Redesigning a two-helix binding face against a Shigella OspC-family effector

The target is an OspC-family protein from Shigella, one of the effectors that the bacterium injects into host cells through its type III secretion system. The sequence used here may be a single domain of it.

Target sequence: NNKVTDKKMAHQALAYSLGNKKADIALYLLSKFNFTKQDVAEMEKMKNNRYCNLYDVEYLLSEDGANYKVLEYFINNGLVDVNKRFQKANSGDTMLDNAMKSKDSKTIDFLLKNGAVSGKRFGR

The binder is a 74-residue minibinder, and the design that serves as the first incumbent is this one.

Starting design: MSESSSERSREILEEIRRIVQRPKERGGDAETIRRAIPFLLSIAFSVDFSEEQSIFVAEQLEIMIELFEKALSQ

Predicted starting complex, target first:
């Protein structure tokens, strides 16, 4: 526990930014706290955060109203698996499923270019 | 945007500044800072901000998170 960074409050701040669709705040935090794929996995496990209790991070990145630049950052920097199936709300769906429900053609095209598939391809 | 909406966002920015300024200048124990961060988050997300205002808010959150980590390490 000496100098190991405890990013717990940074995880909270990022999750709130994603859930409240505050893209500028989210992008700033990402640039300052050097989030990794492991940090995203840890955010998924947070219990006293109203967004991560109910939603996968990948859900928050792709739901209606989510900001394209934030999603692009997460994908381009390898912070999430483009085909992770949600474990919480809309369990089994992927980010592509969210984008299709929103009819967000720009996000759909971006996800497809990055190898996204619908969660229906995996069965139940 | 109405004047009352713009006034509210300025009021929130001022409150954020004051909340962060005190522990920044005088220090603070980890528990006091820890309790302040959820409050900052709630007021920061109660209004819409311009891009410039959003950057200011993000900077204040960074400062508070760093102050918390510093207070923990004592």
């Amino acid at each position: 526990n000496n100098k190991v960074t405890d990013k717990k409050m940074a995880h909270q701040a990022l999750a709130y930014s994603l859930g409240n669709k505050k893209a500028d705040i989210a992008l700033y935090l990402l640039s300052k706290f050097n989030f990794t794929k492991q940090d995203v996995a840890e955010m998924e496990k947070m219990k006293n955060n109203r967004y991560c209790n109910l939603y996968d991070v990948e859900y928050l990145l792709s739901e209606d109203g989510a900001n394209y630049k934030v999603l692009e950052y997460f994908i381009n920097n390898g912070l999430v698996d483009v085909n992770k199936r949600f474990q919480k709300a809309n369990s089994g769906d992927t980010m592509l499923d969210n984008a299709m429900k929103s009819k967000d053609s720009k996000t759909i095209d971006f996800l497809l270019k990055n190898g996204a598939v619908s969660g229906k391809r995996f069965g139940r | 945007m109405s004047e009352s909406s713009s006034e509210r966002s300025r009021e929130i920015l001022e409150e954020i500044r004051r909340i962060v300024q005190r522990p920044k200048e005088r220090g603070g124990d980890a528990e006091t800072i820890r309790r302040a961060i959820p409050f900052l988050l709630s007021i920061a997300f109660s209004v819409d901000f311009s891009e410039e205002q959003s950057i200011f808010v993000a900077e204040q959150l960074e400062i508070m998170i760093e102050l918390f980590e510093k207070a923990l390490s004592q």

Every structure and every outcome below is computed, not measured, so whether any of these designs binds in reality is unknown.

The starting design meets the target with its second and third helices and the loop between them. On helix 2, the binder's Ile37 rests against the target's Met9, Leu41 sits on Ala13 and Tyr16, and Phe45 spreads over Tyr16, Ser17, Asn20, Lys22 and Ile25. In the loop, Asp48 forms a salt bridge with the target's Lys22. On helix 3, Val57 and Ala58 lie against Ile25, with Ala58 also reaching Tyr28. Glu59 touches Tyr28, and Glu62 hydrogen-bonds to Tyr28 while lying along Lys32 and Phe33. Ile65 nestles among Met9, Ala10 and Phe33, and Phe68 covers Met9. One feature looks awkward: the binder's Glu51 is close to the target's Asp24, and both are negative.

Trial 1 combines Phe45Gly/Leu61Ile/Glu62Tyr/Ile65Val. The variant is expected to be a weaker binder, and the incumbent stays. The old Phe45, Glu62 and Ile65 all make substantial contacts, while Leu61 only grazes the target's Ile25. The model offers no dependable placement for the new side chains, so their contacts cannot be read. Glycine has no side chain to replace the broad cover of Phe45, which may contribute to the loss.

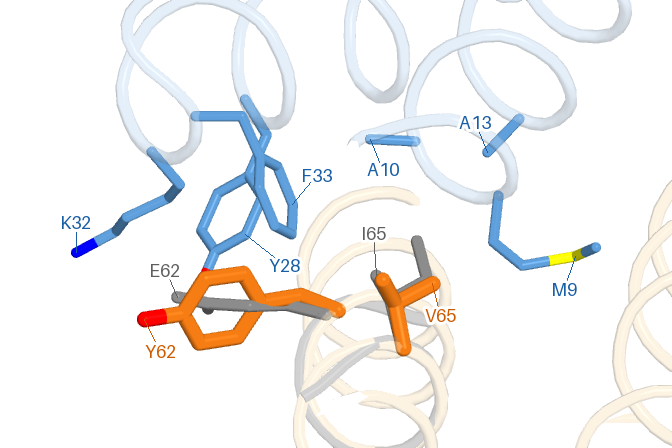
Glu62Tyr and Ile65Val laid onto the earlier pose, with the old side chains gray, the new ones orange and target residues including Met9, Tyr28 and Phe33 blue. Here and below, any dashes link polar atoms that lie close in one sampled model; the discussion ignores those that don't recur across predictions.

Trial 2 combines Ile55Glu/Val57Ile/Glu62Lys/Ile65Glu. Computed binding goes down, so the incumbent is kept. Ile55 has no lasting contact with the target, but Val57 touches Ile25, and Glu62 and Ile65 are well engaged. Where the replacements settle is uncertain. A likely problem is Ile65Glu, which would bring a charge to a largely apolar site formed by the target's Met9, Ala10 and Phe33.

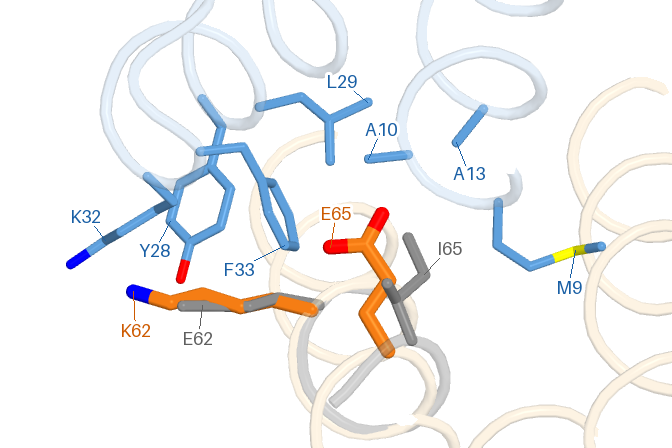
Ile65Glu and Glu62Lys laid onto the earlier pose, near the target's Met9, Ala10, Tyr28, Lys32 and Phe33.

Trial 3 combines Ser54His/Ala58Phe/Glu62Ile/Ile65Val. The set is computed to be unfavorable, and the incumbent does not change. Ser54 makes only slight contact with the target's Asp24 and Ile25, whereas Ala58 fits directly against Ile25 and Tyr28. The variant's own interface is not resolved with any confidence. Phenylalanine is far larger than alanine, and position 58 may lack room for it.

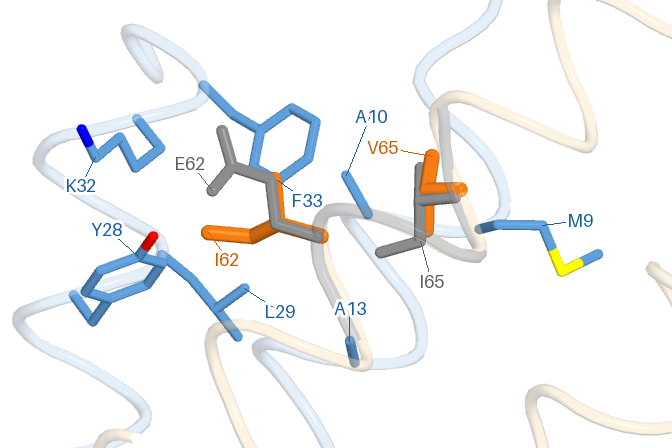
Glu62Ile and Ile65Val laid onto the earlier pose, near the target's Met9, Ala10, Tyr28, Lys32 and Phe33.

Trial 4 combines Glu51Arg/Val57Ile/Glu59Pro/Leu72Ala. Together they are predicted to be damaging, leaving the incumbent in place. Glu51Arg replaces a repulsive charge near the target's Asp24 with an attractive one, yet that does not rescue the set. Glu59 had touched Tyr28, and Leu72 had brushed Asp6. Proline fits poorly within a helix, so Glu59Pro is a plausible contributor, though the model cannot show where the variant's residues end up.

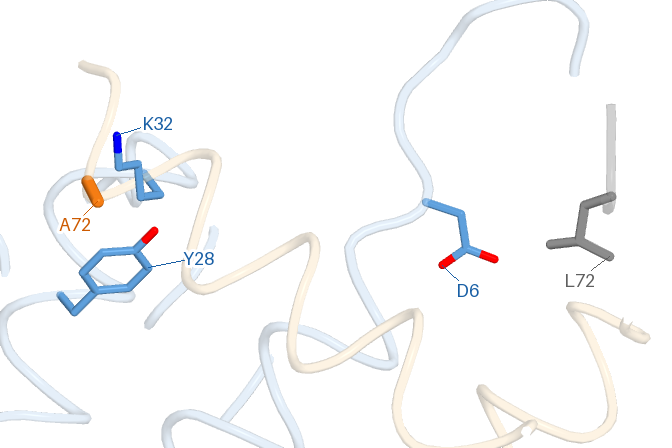
Leu72Ala laid onto the earlier pose, near the target's Asp6, Tyr28 and Lys32.

Trial 5 combines Leu41Ala/Phe45Pro/Ala58Val/Ile65Tyr. The variant is expected to be a weaker binder than the incumbent, which carries on. All four original residues have real contacts: Leu41 with the target's Ala13 and Tyr16, Phe45 with the patch from Tyr16 to Ile25, Ala58 with Ile25 and Tyr28, and Ile65 with Met9, Ala10 and Phe33. No reliable new contacts emerge. Leu41Ala probably gives up apolar surface, but the four effects cannot be separated.

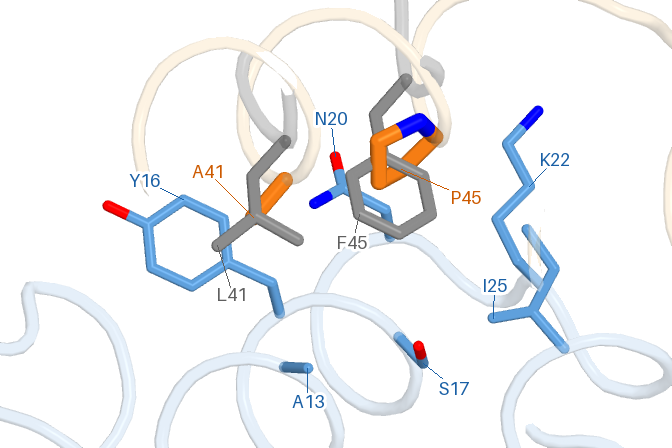
Phe45Pro and Leu41Ala laid onto the earlier pose, near the target's Ala13, Tyr16, Asn20, Lys22 and Ile25.

Trial 6 combines Ile37Val/Glu51Ala/Leu61Ala/Ile65Trp. Computed binding drops, and the incumbent remains. Glu51Ala removes the like charge beside the target's Asp24, while Ile37Val slightly shortens a side chain that rests on Met9. The predicted arrangement of the variant is too uncertain to interpret. Tryptophan is much bulkier than Ile65 and may not suit the space between Met9, Ala10 and Phe33.

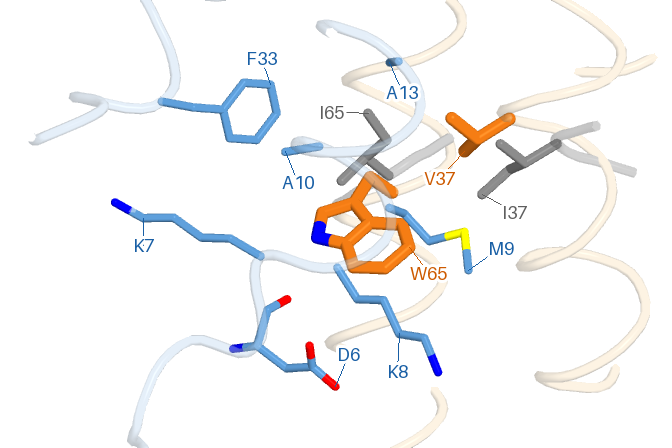
Ile65Trp and Ile37Val laid onto the earlier pose, near the target's Asp6, Met9, Ala10, Ala13 and Phe33.

Trial 7 combines Ser54Leu/Ala58Trp/Leu61Ile/Ile65Tyr. This set is predicted to be damaging, so nothing is carried forward. Ser54 and Leu61 start with marginal contacts, but Ala58 and Ile65 are both close against the target. The new contacts remain undetermined. As with phenylalanine earlier, a large ring at position 58 may be too big beside the target's Ile25 and Tyr28.

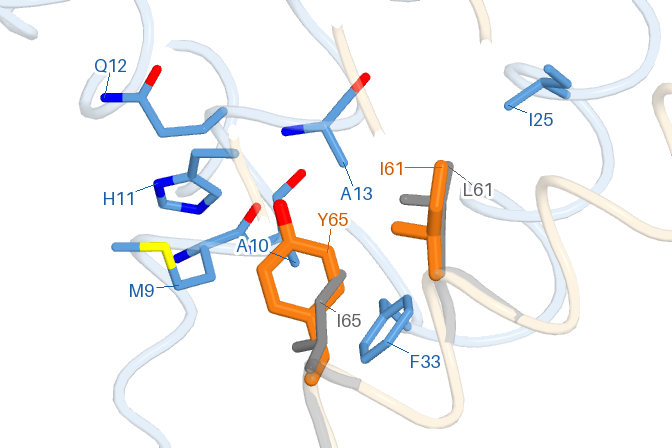
Ile65Tyr and Leu61Ile laid onto the earlier pose, near the target's Met9, Ala10, Ala13, Ile25 and Phe33.

Trial 8 combines Leu41Asp/Ala58Lys/Glu59Met/Leu61Phe. It is computed to be unfavorable, and the incumbent holds its place. Leu41 had supplied an apolar contact to the target's Ala13 and Tyr16, and Ala58 a compact one to Ile25 and Tyr28. The variant has no trustworthy pose from which to read replacements. Putting a charged aspartate where leucine met Ala13 is a probable cost, though not an isolated one.

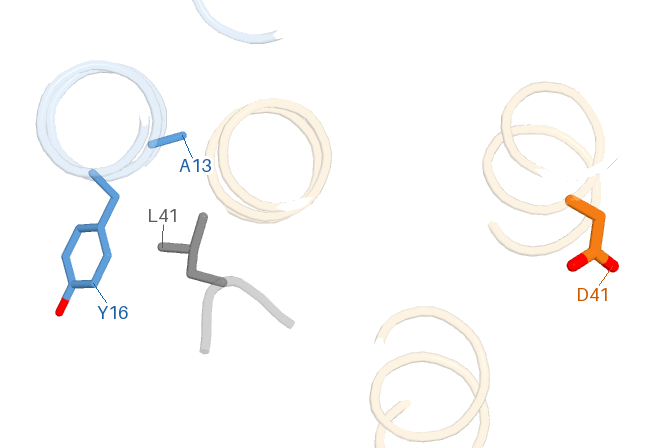
Leu41Asp laid onto the earlier pose, beside the target's Ala13 and Tyr16.

Trial 9 makes one substitution, Val57Tyr. On its own it is expected to give a weaker binder, and the incumbent stays. Val57 lies against the target's Ile25; the tyrosine's position is not predicted with confidence. The likeliest reason is size, since tyrosine is much larger than the valine it replaces.

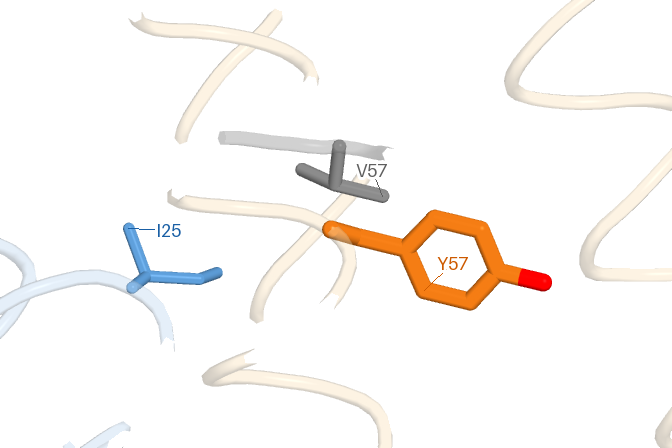
Val57Tyr laid onto the earlier pose, beside the target's Ile25.

Trial 10 makes one substitution, Glu51Asn. Computed binding goes down, and the incumbent is retained. This removes the negative charge near the target's Asp24, which might have been expected to help. The contacts do not explain the loss, because the asparagine has no clear placement. Relieving the charge clash is evidently not sufficient by itself in the model.

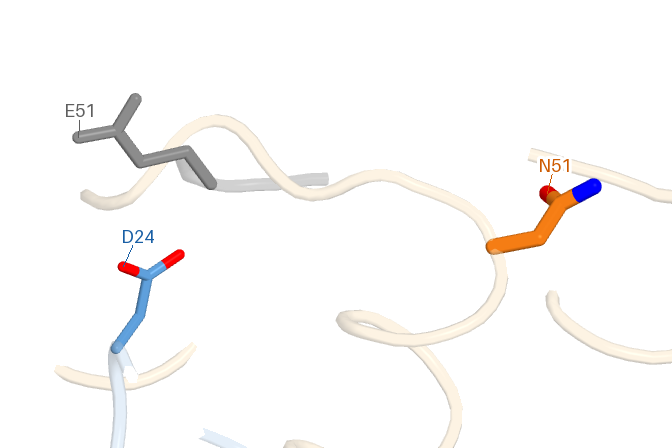
Glu51Asn laid onto the earlier pose, beside the target's Asp24.

Trial 11 makes one substitution, Val47Ala, in the loop. It is predicted to be tolerated, with computed binding about the same, and the incumbent is not replaced. Val47 only skims the target's Lys22, while in the variant the backbone of residue 47 hydrogen-bonds to Lys22. Because that bond does not involve the side chain, and the side chain did little before, a smaller residue plausibly costs little here.

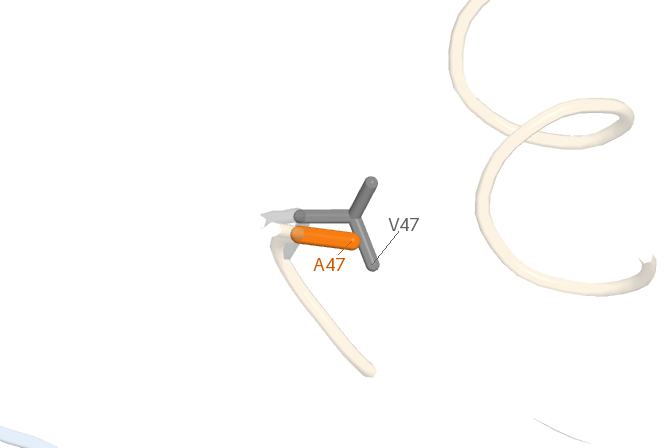
Val47Ala in the binder's loop, with no target residue close enough to be drawn.

Trial 12 makes one substitution, Glu62Asp. It is predicted to be damaging, so the incumbent continues. Glu62 hydrogen-bonds to the target's Tyr28 and lies along Tyr28, Lys32 and Phe33. Aspartate keeps the charge but is shorter, with less hydrocarbon to offer those neighbors, which may be why the model no longer finds a firm placement.

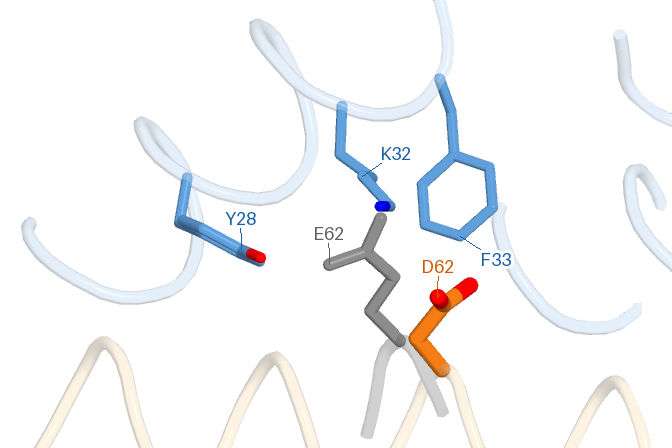
Glu62Asp near the target's Tyr28, Lys32 and Phe33.

Trial 13 makes one substitution, Phe68Tyr. It is expected to be a much stronger binder and becomes the new incumbent. Both residues rest against the target's Met9, so the listed contacts do not account for so large a gain. Tyrosine keeps the aromatic ring and adds a polar hydroxyl; that may suit this spot better, but no new hydrogen bond to the target is seen.

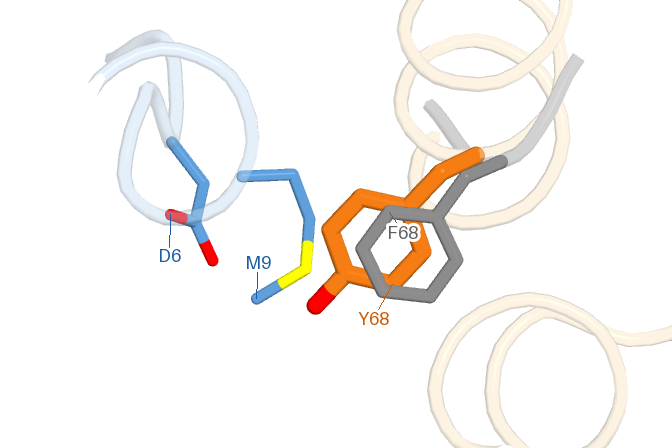
Phe68Tyr near the target's Asp6 and Met9.

Trial 14 combines Phe45Val/Glu51Ser/Glu59Lys/Glu62Val on the Tyr68 design. Computed binding goes up, and all four substitutions are carried forward in the new incumbent. Val45 keeps contact with the target's Tyr16, Asn20 and Lys22 but gives up Ser17 and Ile25. Ser51 hydrogen-bonds to Asp24, Lys59 still touches Tyr28, and Val62 loses the hydrogen bond to Tyr28 while keeping its contacts with Tyr28, Lys32 and Phe33. Elsewhere, the backbone of Val47 gains a hydrogen bond to Lys22, and Ser54 now lies against Asp24. Replacing the negative Glu51 with a neutral, polar serine beside Asp24 is one plausible benefit, but the gain belongs to the set.

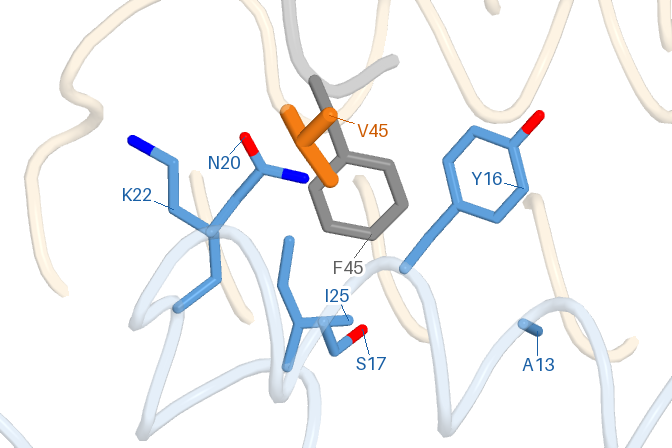
Phe45Val near the target's Ala13, Tyr16, Asn20, Lys22 and Ile25.

Trial 15 combines Leu41Asn/Lys59Trp/Tyr68Phe/Glu69Asp. The variant is expected to be a far weaker binder, and the incumbent stays. Leu41 now touches the target's Gln12 as well as Ala13 and Tyr16, Lys59 meets Tyr28, and Tyr68 covers Met9; Glu69 has only faint contact. None of the replacements can be placed securely. Polar asparagine is a poor match for leucine's apolar role, while Tyr68Phe also undoes an earlier gain, so the blame cannot be divided.

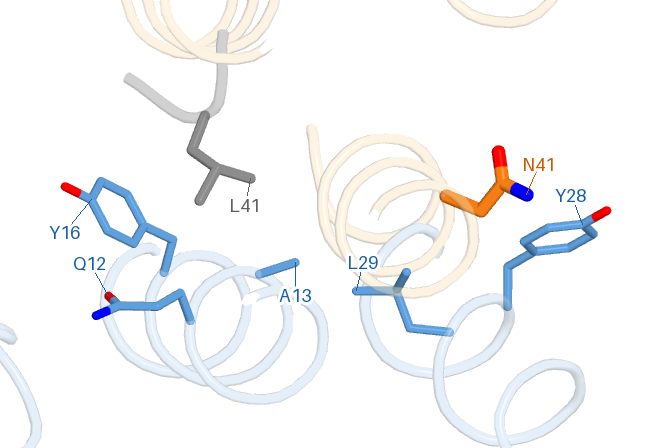
Leu41Asn laid onto the earlier pose, near the target's Gln12, Ala13, Tyr16, Tyr28 and Leu29.

Trial 16 makes one substitution, Leu41Gly. By itself it is predicted to be severely damaging, and the incumbent is unchanged. Leucine's contacts with the target's Gln12, Ala13 and Tyr16 have no dependable successor. Glycine removes the whole apolar side chain, which is the probable reason.

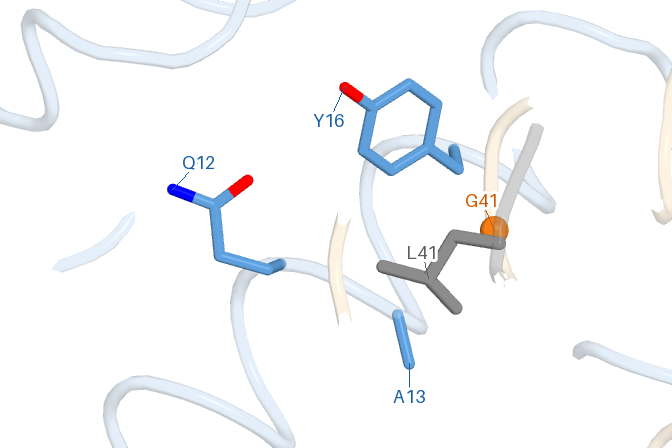
Leu41Gly near the target's Gln12, Ala13 and Tyr16.

Trial 17 combines Ile37Met/Val47Lys/Val62Met/Ile65Trp. Computed binding falls sharply, and the incumbent is kept. Here the new contacts are visible. Met37 still touches the target's Met9, and the backbone of residue 47 still hydrogen-bonds to Lys22. Met62 loses Phe33, while Trp65 keeps Met9 and Phe33, adds Asp6 and hydrogen-bonds to that residue's backbone. The added contacts do not bring better predicted binding. Val47Lys places a positive charge near Lys22, a possible penalty.

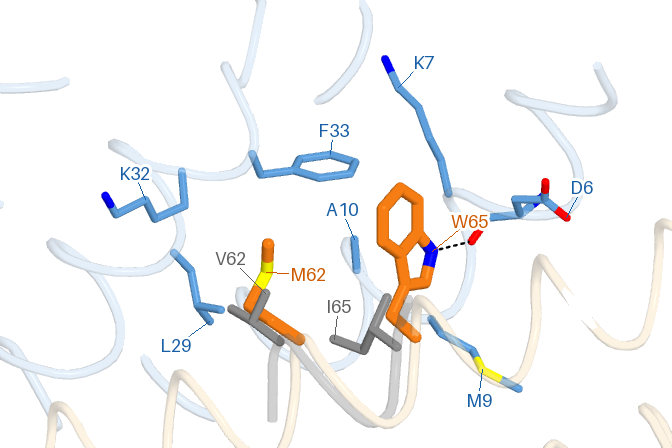
Ile65Trp and Val62Met near the target's Asp6, Met9, Ala10, Lys32 and Phe33.

Trial 18 combines Ser42Lys/Val57Thr/Lys59Arg/Ile65Val. The set is computed to be strongly unfavorable, and the incumbent remains. Ser42 barely meets the target's Tyr16, but Val57 sits on Ile25, Lys59 on Tyr28, and Ile65 on Met9 and Phe33. The variant's contacts cannot be resolved. Threonine is about valine's size but more polar, so it may suit Ile25 less well.

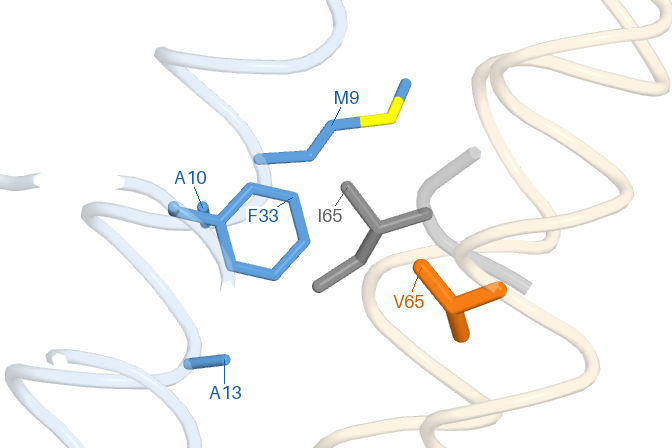
Ile65Val near the target's Met9, Ala10, Ala13 and Phe33.

The best design overall is therefore the one from trial 14, carrying Phe45Val/Glu51Ser/Glu59Lys/Glu62Val/Phe68Tyr. It is predicted to bind far more strongly than the starting design.

Best design: MSESSSERSREILEEIRRIVQRPKERGGDAETIRRAIPFLLSIAVSVDFSSEQSIFVAKQLVIMIELYEKALSQ

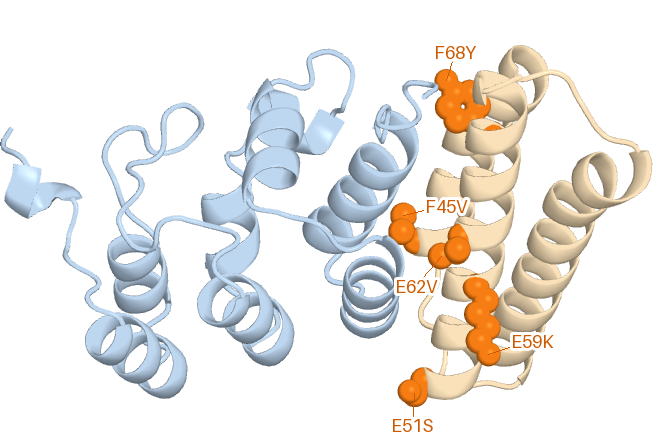
The whole complex, with the target pale blue, the binder pale orange and the side chains that differ from the start shown as orange spheres.

The predictions favor a binder that meets this target with a mostly apolar stripe and polar contacts near its edge. Leu41 is the clearest requirement: glycine alone is severely damaging, and alanine, aspartate and asparagine all appear in losing sets, so a sizeable apolar side chain is favored against Gln12, Ala13 and Tyr16. Position 57 favors valine against Ile25, since tyrosine alone loses, and isoleucine and threonine occur only in losing sets. Position 68 favors tyrosine over Met9, the best-supported single gain, although its contacts do not explain it.

Other lessons are less certain because edits came together. Ala58 is best left small, as every larger replacement sits in a losing set. Ile65 is best kept, since valine, glutamate, tyrosine and tryptophan all accompany losses. Valine at 45 and 62, serine at 51 and lysine at 59 are supported as a group, not one by one. At 51, removing the negative charge near Asp24 is not enough, because asparagine alone loses. At 62, shortening glutamate to aspartate is unfavorable. In the loop, Asp48 pairs with Lys22 and was never varied, so keeping it is prudent, while position 47 accepts alanine. What to avoid, on these predictions, is charge or lost bulk at 41, large side chains at 57 and probably 58, and the assumption that more contacts mean stronger binding.